Interviewer: What is the target?

Designer: A DUF6894 family protein from Methylobacterium sp. NEAU 140, or possibly one domain of it. The binder is a nanobody.

Interviewer: And the site?

Designer: A helical face mixing hydrophobic, polar and charged side chains, together with neighboring strands and loops. All the structures and binding effects here come from computation, not measurement.

Interviewer: The target sequence is: MPRYLVTTYDGITVSDPGGIELPDLDALAIVLRQTLSAIMHDEGGRPGRNEFWADAHNECGERVMTARVSLSVAVP

The starting nanobody is: QVQLQESGGGLVQAGDSLRLSCAASGRTSSRIIMGWFRQAPGKEREFVAASDGITDYGDSVKGRFTISRNNAKNTVYLQMNSLKPEDTAVYYCVAMVLTRSSGGTYSSVSLYWGQGTQVTVSS

The predicted pose of the binder on its target:
């Protein structure tokens, strides 16, 4: 299975050199979506924390996928 | 470390239903997202379902399979309805573990796989 390096952002960027093995890009999209949903659930209520993303790179170092989530609450 | 115990596989006829279970044990301080993949003979593993707040399904099972979770038992279930011979595969439980960094604001992703349970759907 292809290996992907997943990096997340929640105010601090940290690379995970271990990576994960997944069969294809469709599976990778699911993993990124599930990861951001979990991060937003855990972190989305904190002051100043309203934008998160996850990037995935293949073994060649190419960025193959990005997922982003944000929340805005405005009082008119 | 996370350990996974799958159960519920078997031989059924087309049109039947089957329910798979997977219990996760190990550290509980990290966020664990549970799901299912399957591997048919001669094919690559493919995504089936995952759930933790948001539920995702593979296109070939959408509408027929339902994932659910008992958080108190760290157990995920896969209800498989209207089974087809094409659903014949080894079904793998997967745990996606999100580990917080010190400071509590960052996650890394690790995958743990079960040993698999065979589902066979005869015509």
């Amino acid at each position: 299975m292809p290996r992907y390096l997943v990096t997340t952002y929640d105010g601090i960027t940290v690379s995970d050199p271990g990576g994960i093995e997944l069969p294809d890009l469709d599976a990778l999209a699911i993993v990124l979506r599930q990861t951001l949903s979990a991060i937003m659930h855990d972190e989305g209520g904190r002051p100043g924390r309203n934008e998160f993303w996850a990037d995935a790179h293949n073994e060649c170092g190419e960025r193959v996928m990005t997922a982003r989530v944000s929340l805005s609450v405005a009082v008119p | 470390q996370v350990q996974l115990q799958e159960s519920g596989g078997g031989l059924v006829q087309a049109g039947d239903s089957l329910r798979l279970s997977c219990a996760a044990s190990g550290r509980t301080s990290s966020r664990i997202i549970m799901g299912w993949f399957r591997q048919a003979p001669g094919k690559e593993r493919e995504f089936v379902a995952a759930s933790d707040g948001i539920t995702d399904y593979g296109d070939s099972v959408k509408g027929r399979f339902t994932i659910s979770r008992n958080n108190a038992k760290n157990t995920v279930y896969l209800q498989m309805n209207s089974l087809k011979p094409e659903d014949t595969a080894v079904y793998y439980c997967v745990a996606m573990v999100l580990t917080r960094s010190s400071g509590g604001t960052y996650s890394s992703v690790s995958l743990y796989w079960g040993q698999g349970t065979q589902v066979t759907v005869s015509s």

Numbering runs sequentially along each chain, with no antibody scheme. What does R31->W do in the binder's CDR1?

Designer: It brings a large predicted loss. R31 lies against target A38 and H41, hydrogen-bonds to H41 and forms a salt bridge with D42. Tryptophan is bulky and uncharged, probably a poor match for this polar spot, and the variant has no reliable modelled pose.

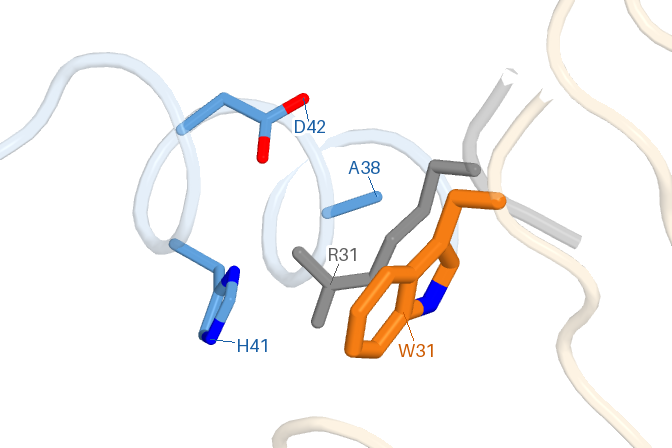
R31->W beside target A38, H41 and D42, with the old side chain gray, the new one orange and target residues blue, as in all close-ups. The close-ups each come from a single predicted structure, whose polar contacts are dashed; the text counts only contacts that most of the models share.

Interviewer: What about G104->S in CDR3?

Designer: Predicted binding is essentially unchanged. Glycine only grazes target E43, and serine grazes D10 and E43, so neither contributes much.

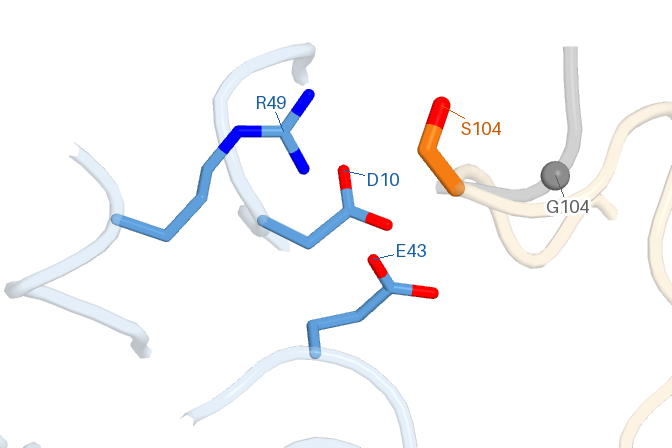
G104->S with target D10, E43 and R49.

Interviewer: And D56->R in CDR2, together with G104->V?

Designer: That variant is expected to be a much weaker binder. D56 forms a salt bridge with target R33 and a hydrogen bond to Q34, while G104 is peripheral. Arginine would put like charges together, a plausible problem, but no dependable pose emerges and the substitutions can't be separated.

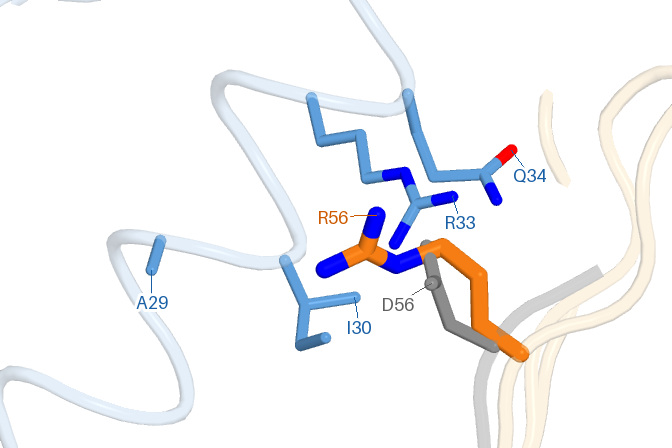
D56->R, superimposed on the earlier design, with target A29, I30, R33 and Q34.

Interviewer: How does Y106->V fare in CDR3?

Designer: The predicted effect is neutral. The hydrogen bond to target D10 comes from the binder's backbone, so valine keeps it. Valine also packs against target I39, without evident benefit.

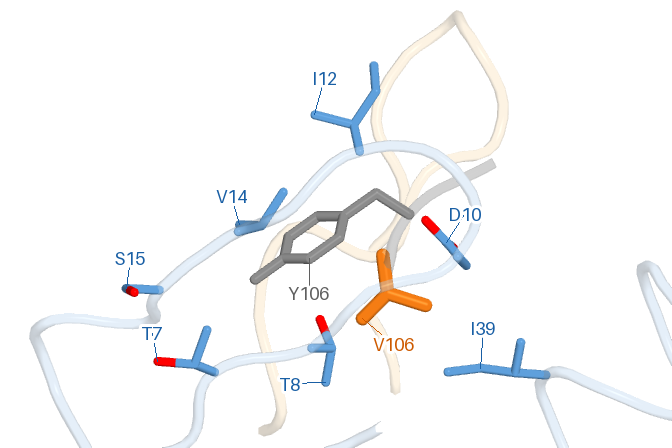
Y106->V with target T7, T8, D10, I12, V14, S15 and I39.

Interviewer: Suppose the only substitution is D56->G?

Designer: The predicted effect is negative. Glycine has no side chain to meet target R33 or Q34, and it makes the backbone more flexible. Either could matter, and the pose is too uncertain to say which.

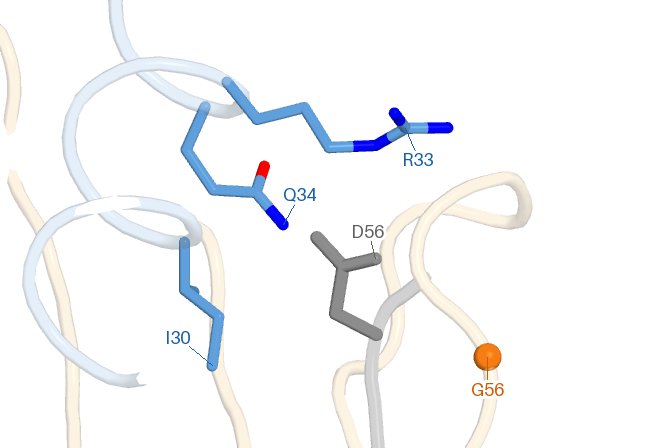
D56->G with target I30, R33 and Q34.

Interviewer: What happens with L111->E in CDR3?

Designer: A large loss is predicted. L111 rests on target I20 and L22, a hydrophobic patch where burying a carboxylate would be costly. That is an inference, as the variant finds no convincing pose.

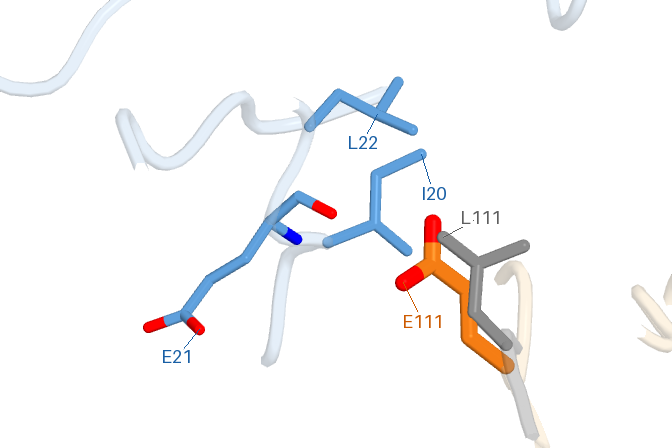
L111->E, superimposed on the earlier design, with target I20, E21 and L22.

Interviewer: And D56->F?

Designer: It is expected to bind far more weakly. Phenylalanine can't reproduce aspartate's polar bonds to target R33 and Q34, and its ring may be too big here. There is no trustworthy pose to confirm that.

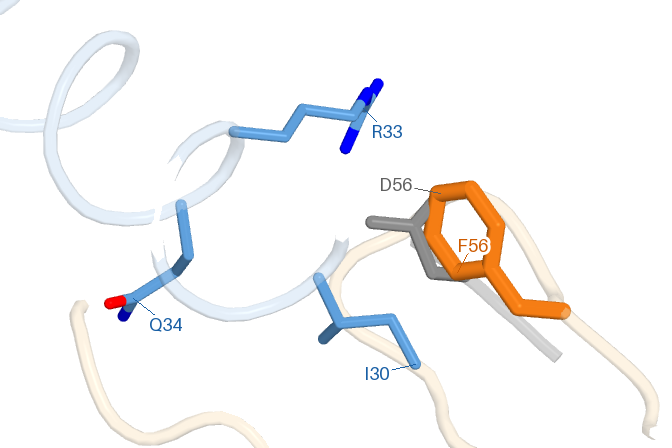
D56->F with target I30, R33 and Q34.

Interviewer: What about D56->Y with L111->H?

Designer: The predicted effect is strongly negative, and the pose is unresolved. Tyrosine replaces the acid facing target R33 with a ring, while histidine brings polarity to target I20 and L22. Either or both could be responsible.

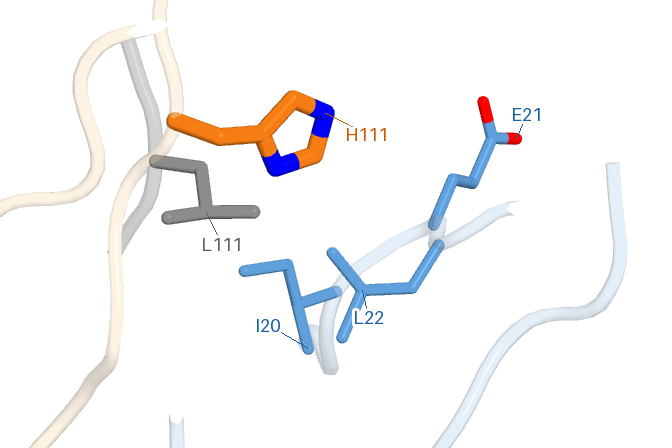
L111->H with target I20, E21 and L22.

Interviewer: What does V109->L do in CDR3?

Designer: It gives a large predicted gain and becomes the running best. Valine only brushes target D16 and I20. The longer leucine reaches target V6, and its backbone hydrogen-bonds to the backbone of V14 and D16. Better hydrophobic reach seems to seat the loop.

Elsewhere, binder I33 gains packing on target A38, and binder Y106 on D42. Binder R31 gives up its packing on target H41, and binder R100 its salt bridge to D42.

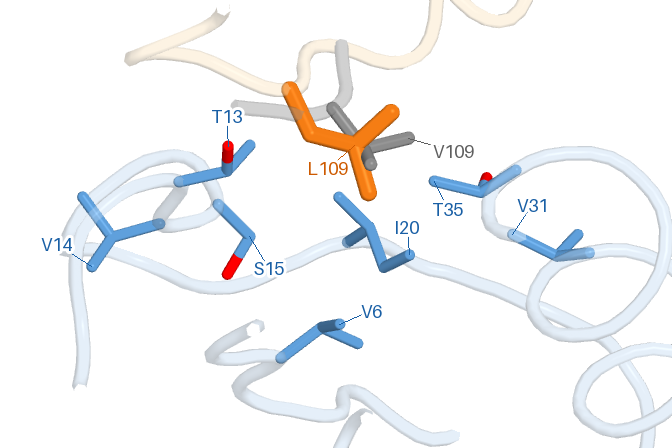
V109->L with target V6, T13, V14, S15, I20, V31 and T35.

Interviewer: On that background, what about G53->V in CDR2?

Designer: This variant is expected to be a stronger binder, so the running best now carries both V53 and L109. Glycine makes no steady contact, whereas valine packs against target H41, apparently filling unused space beside the helix. Binder L98 also picks up target I39.

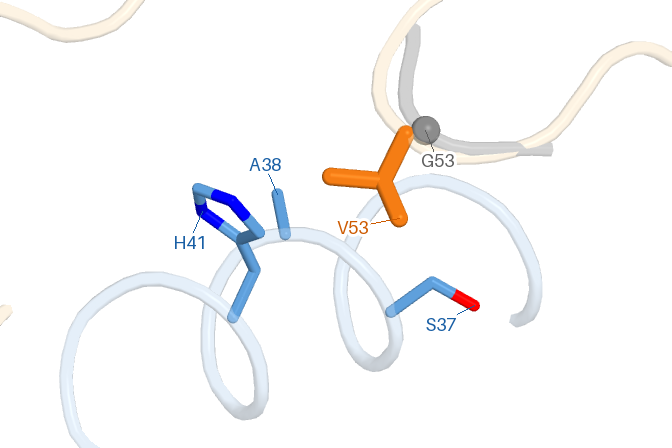
G53->V with target S37, A38 and H41.

Interviewer: And L109->Y with S110->E, both in CDR3?

Designer: That is a predicted loss. In the running best, L109 lightly touches a mostly hydrophobic group of target residues, including V6, I20 and V31. Tyrosine packs on target T8, D16 and T35, with hydrogen bonds to T8 and D16. Glutamate loses serine's faint contact with D16 and may be repelled by it.

Meanwhile, binder R31, I33 and I54 each lose some packing on the target helix. New contacts in one place may cost fit in another, though neither substitution is isolated.

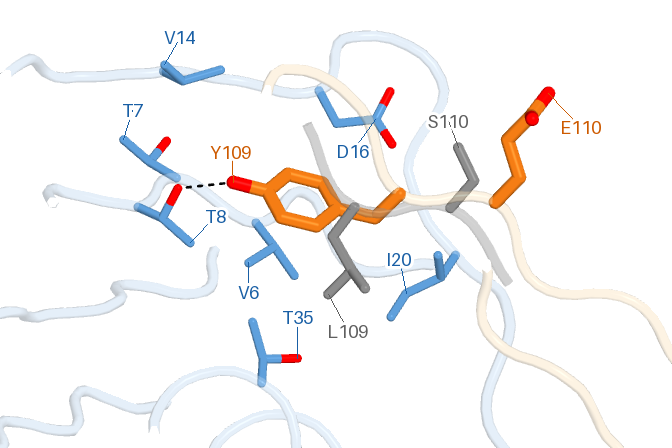
L109->Y and S110->E with target V6, T7, T8, V14, D16, I20 and T35.

Interviewer: How about T55->I in CDR2 with R100->N in CDR3?

Designer: Expected binding stays about level. Either side chain at 55 just skims target Q34. Asparagine abandons R100's salt bridge to target E43, while the backbones of binder Y106 and L109 gain hydrogen bonds to target E43 and D16, respectively. The salt bridge looks dispensable, or compensated.

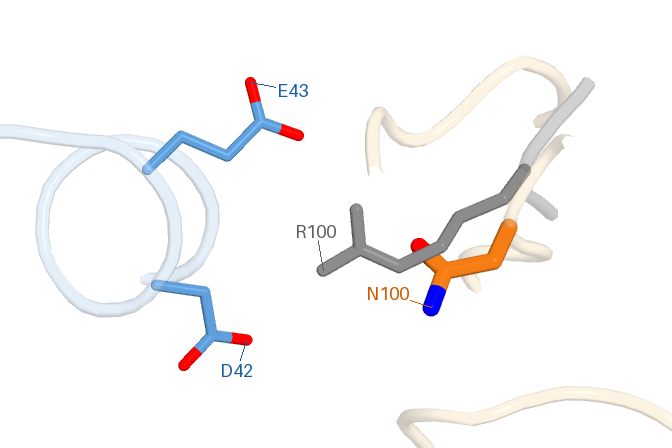
R100->N with target D42 and E43.

Interviewer: What does L98->P do in CDR3?

Designer: It is expected to be a weaker binder. Leucine packs on target T35 and I39, and proline keeps only T35. Despite some new contacts elsewhere, binder R31 and Y106 lose contacts with target D42. Proline's short, rigid ring may reshape the loop.

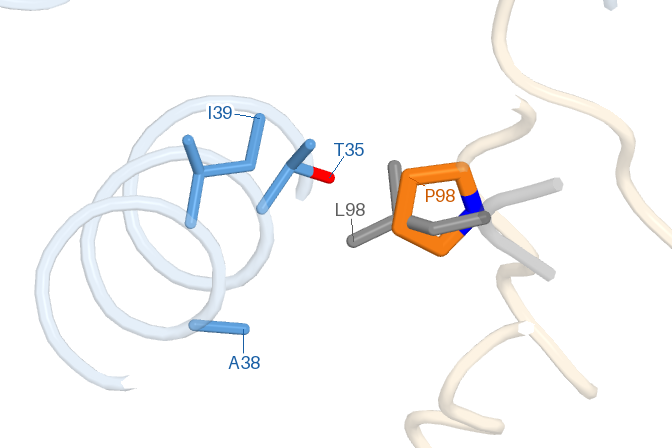
L98->P with target T35, A38 and I39.

Interviewer: And I54->L with D56->V in CDR2?

Designer: No real change is predicted. Leucine keeps the packing on target R33 and S37 and the backbone hydrogen bond to Q34, though it no longer packs on Q34. Valine loses aspartate's salt bridge and hydrogen bond, only grazing R33 and Q34. Binder V53 and L109 gain contacts, which may compensate. So an acid at 56 isn't indispensable on this background, and size may also matter there.

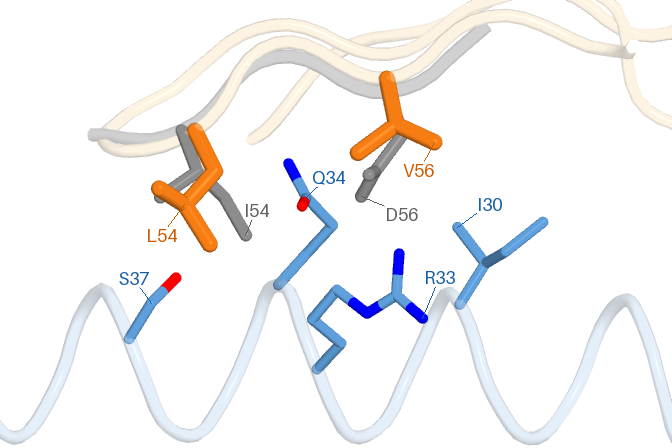
I54->L and D56->V with target I30, R33, Q34 and S37.

Interviewer: What about S107->N with S110->P in CDR3?

Designer: The predicted loss is large, and the nanobody adopts a different pose. S107 packs on target V14, whereas asparagine ends up faintly touching I20, E21 and L22. Position 110 only grazes target D16 either way. Proline could distort the loop, but the blame can't be assigned.

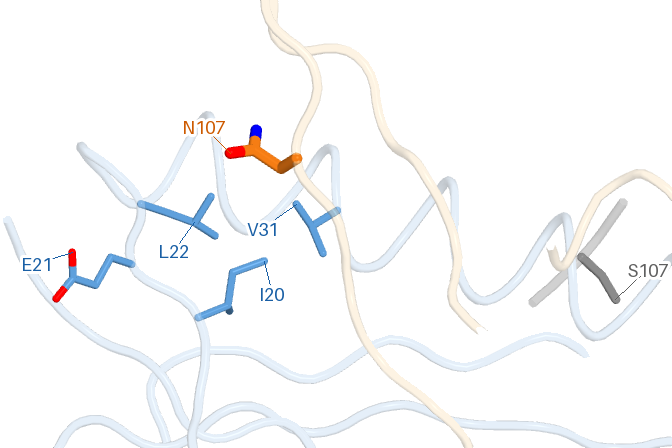
S107->N, with the old and new binders superimposed, beside target I20, E21, L22 and V31.

Interviewer: And I54->T alone?

Designer: The predicted effect is negligible. Threonine loses isoleucine's packing on target R33, Q34 and S37, but keeps the backbone hydrogen bond to Q34 and adds one from its side chain. The polar contact seems to offset the lost packing.

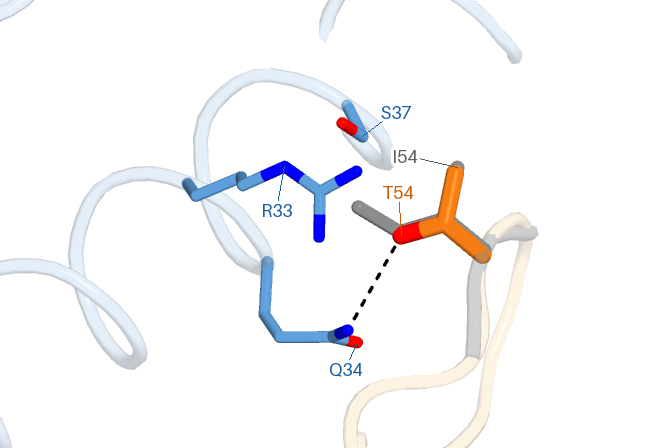
I54->T with target R33, Q34 and S37.

Interviewer: What does S51->R do in CDR2?

Designer: It makes little difference to predicted binding. Serine and arginine both have only marginal contact with target Q34, so the added length and charge find no partner.

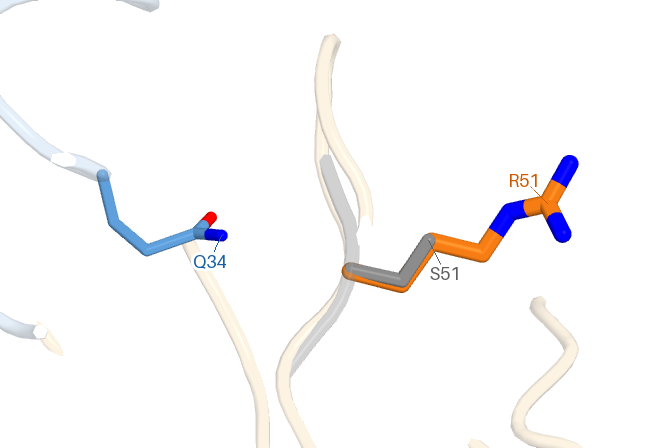
S51->R with target Q34.

Interviewer: How about D56->E with L98->R?

Designer: Together they give a predicted gain and become the running best. Glutamate keeps the salt bridge to target R33 and the hydrogen bond to Q34, but stops packing on I30. Arginine still packs on target I39, presumably through its hydrocarbon stem, and lets go of T35.

Binder R31 gains a hydrogen bond to target H41, binder V53 packs on S37, and binder S107 pairs its backbone with that of D16. Some contacts with target D42 and E43 are lost. Neither substitution can be credited alone.

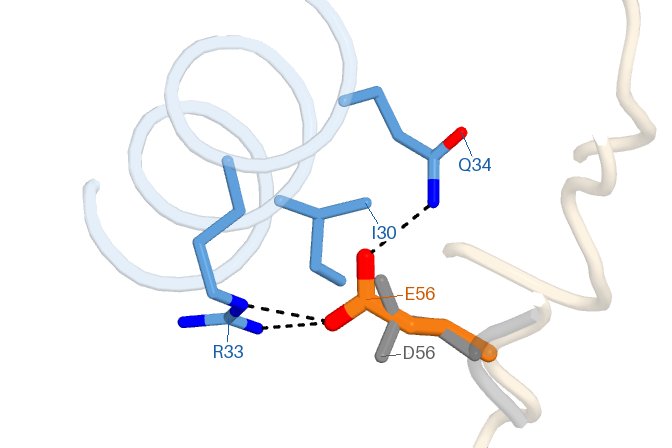
D56->E with target I30, R33 and Q34.

Interviewer: Which design is best overall?

Designer: That one, carrying G53->V, D56->E, L98->R and V109->L. It has a confidently modelled interface and is expected to be a much stronger binder than the start.

Its sequence is: QVQLQESGGGLVQAGDSLRLSCAASGRTSSRIIMGWFRQAPGKEREFVAASDVITEYGDSVKGRFTISRNNAKNTVYLQMNSLKPEDTAVYYCVAMVRTRSSGGTYSSLSLYWGQGTQVTVSS

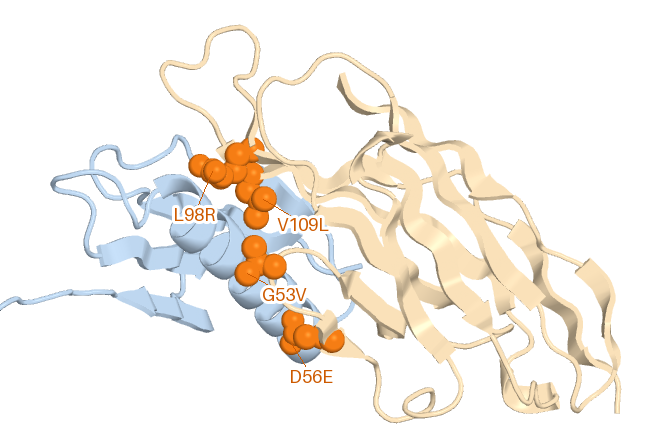
The whole final complex, with the target pale blue, the binder pale orange and side chains that differ from the start as orange spheres.

Interviewer: So what does this target want from a binder?

Designer: The predictions favor aliphatic side chains on its hydrophobic patch: binder L109 against target V6 and I20, and binder L111 against I20 and L22. Nearby, binder residues 105 to 107 hold target D16 through backbone hydrogen bonds.

Along the helix, they favor binder R31 at target H41 and D42, a compact hydrophobic residue at 53 against S37 and H41, and a long side chain at 98 reaching I39. An acid at 56 suits target R33 and Q34, although valine is tolerated alongside L54. Binder I33, A50 and M96 and framework F37, R45, F47 and W113 add packing, but no variant probes them. Binder positions 51, 54, 55, 100, 104 and 106 tolerate at least one alternative.

The predictions argue against tryptophan at 31, glycine or phenylalanine at 56, proline at 98 and glutamate at 111. Arginine or tyrosine at 56, histidine at 111, tyrosine at 109, asparagine at 107 and glutamate or proline at 110 also merit caution, though each appears only in a paired substitution.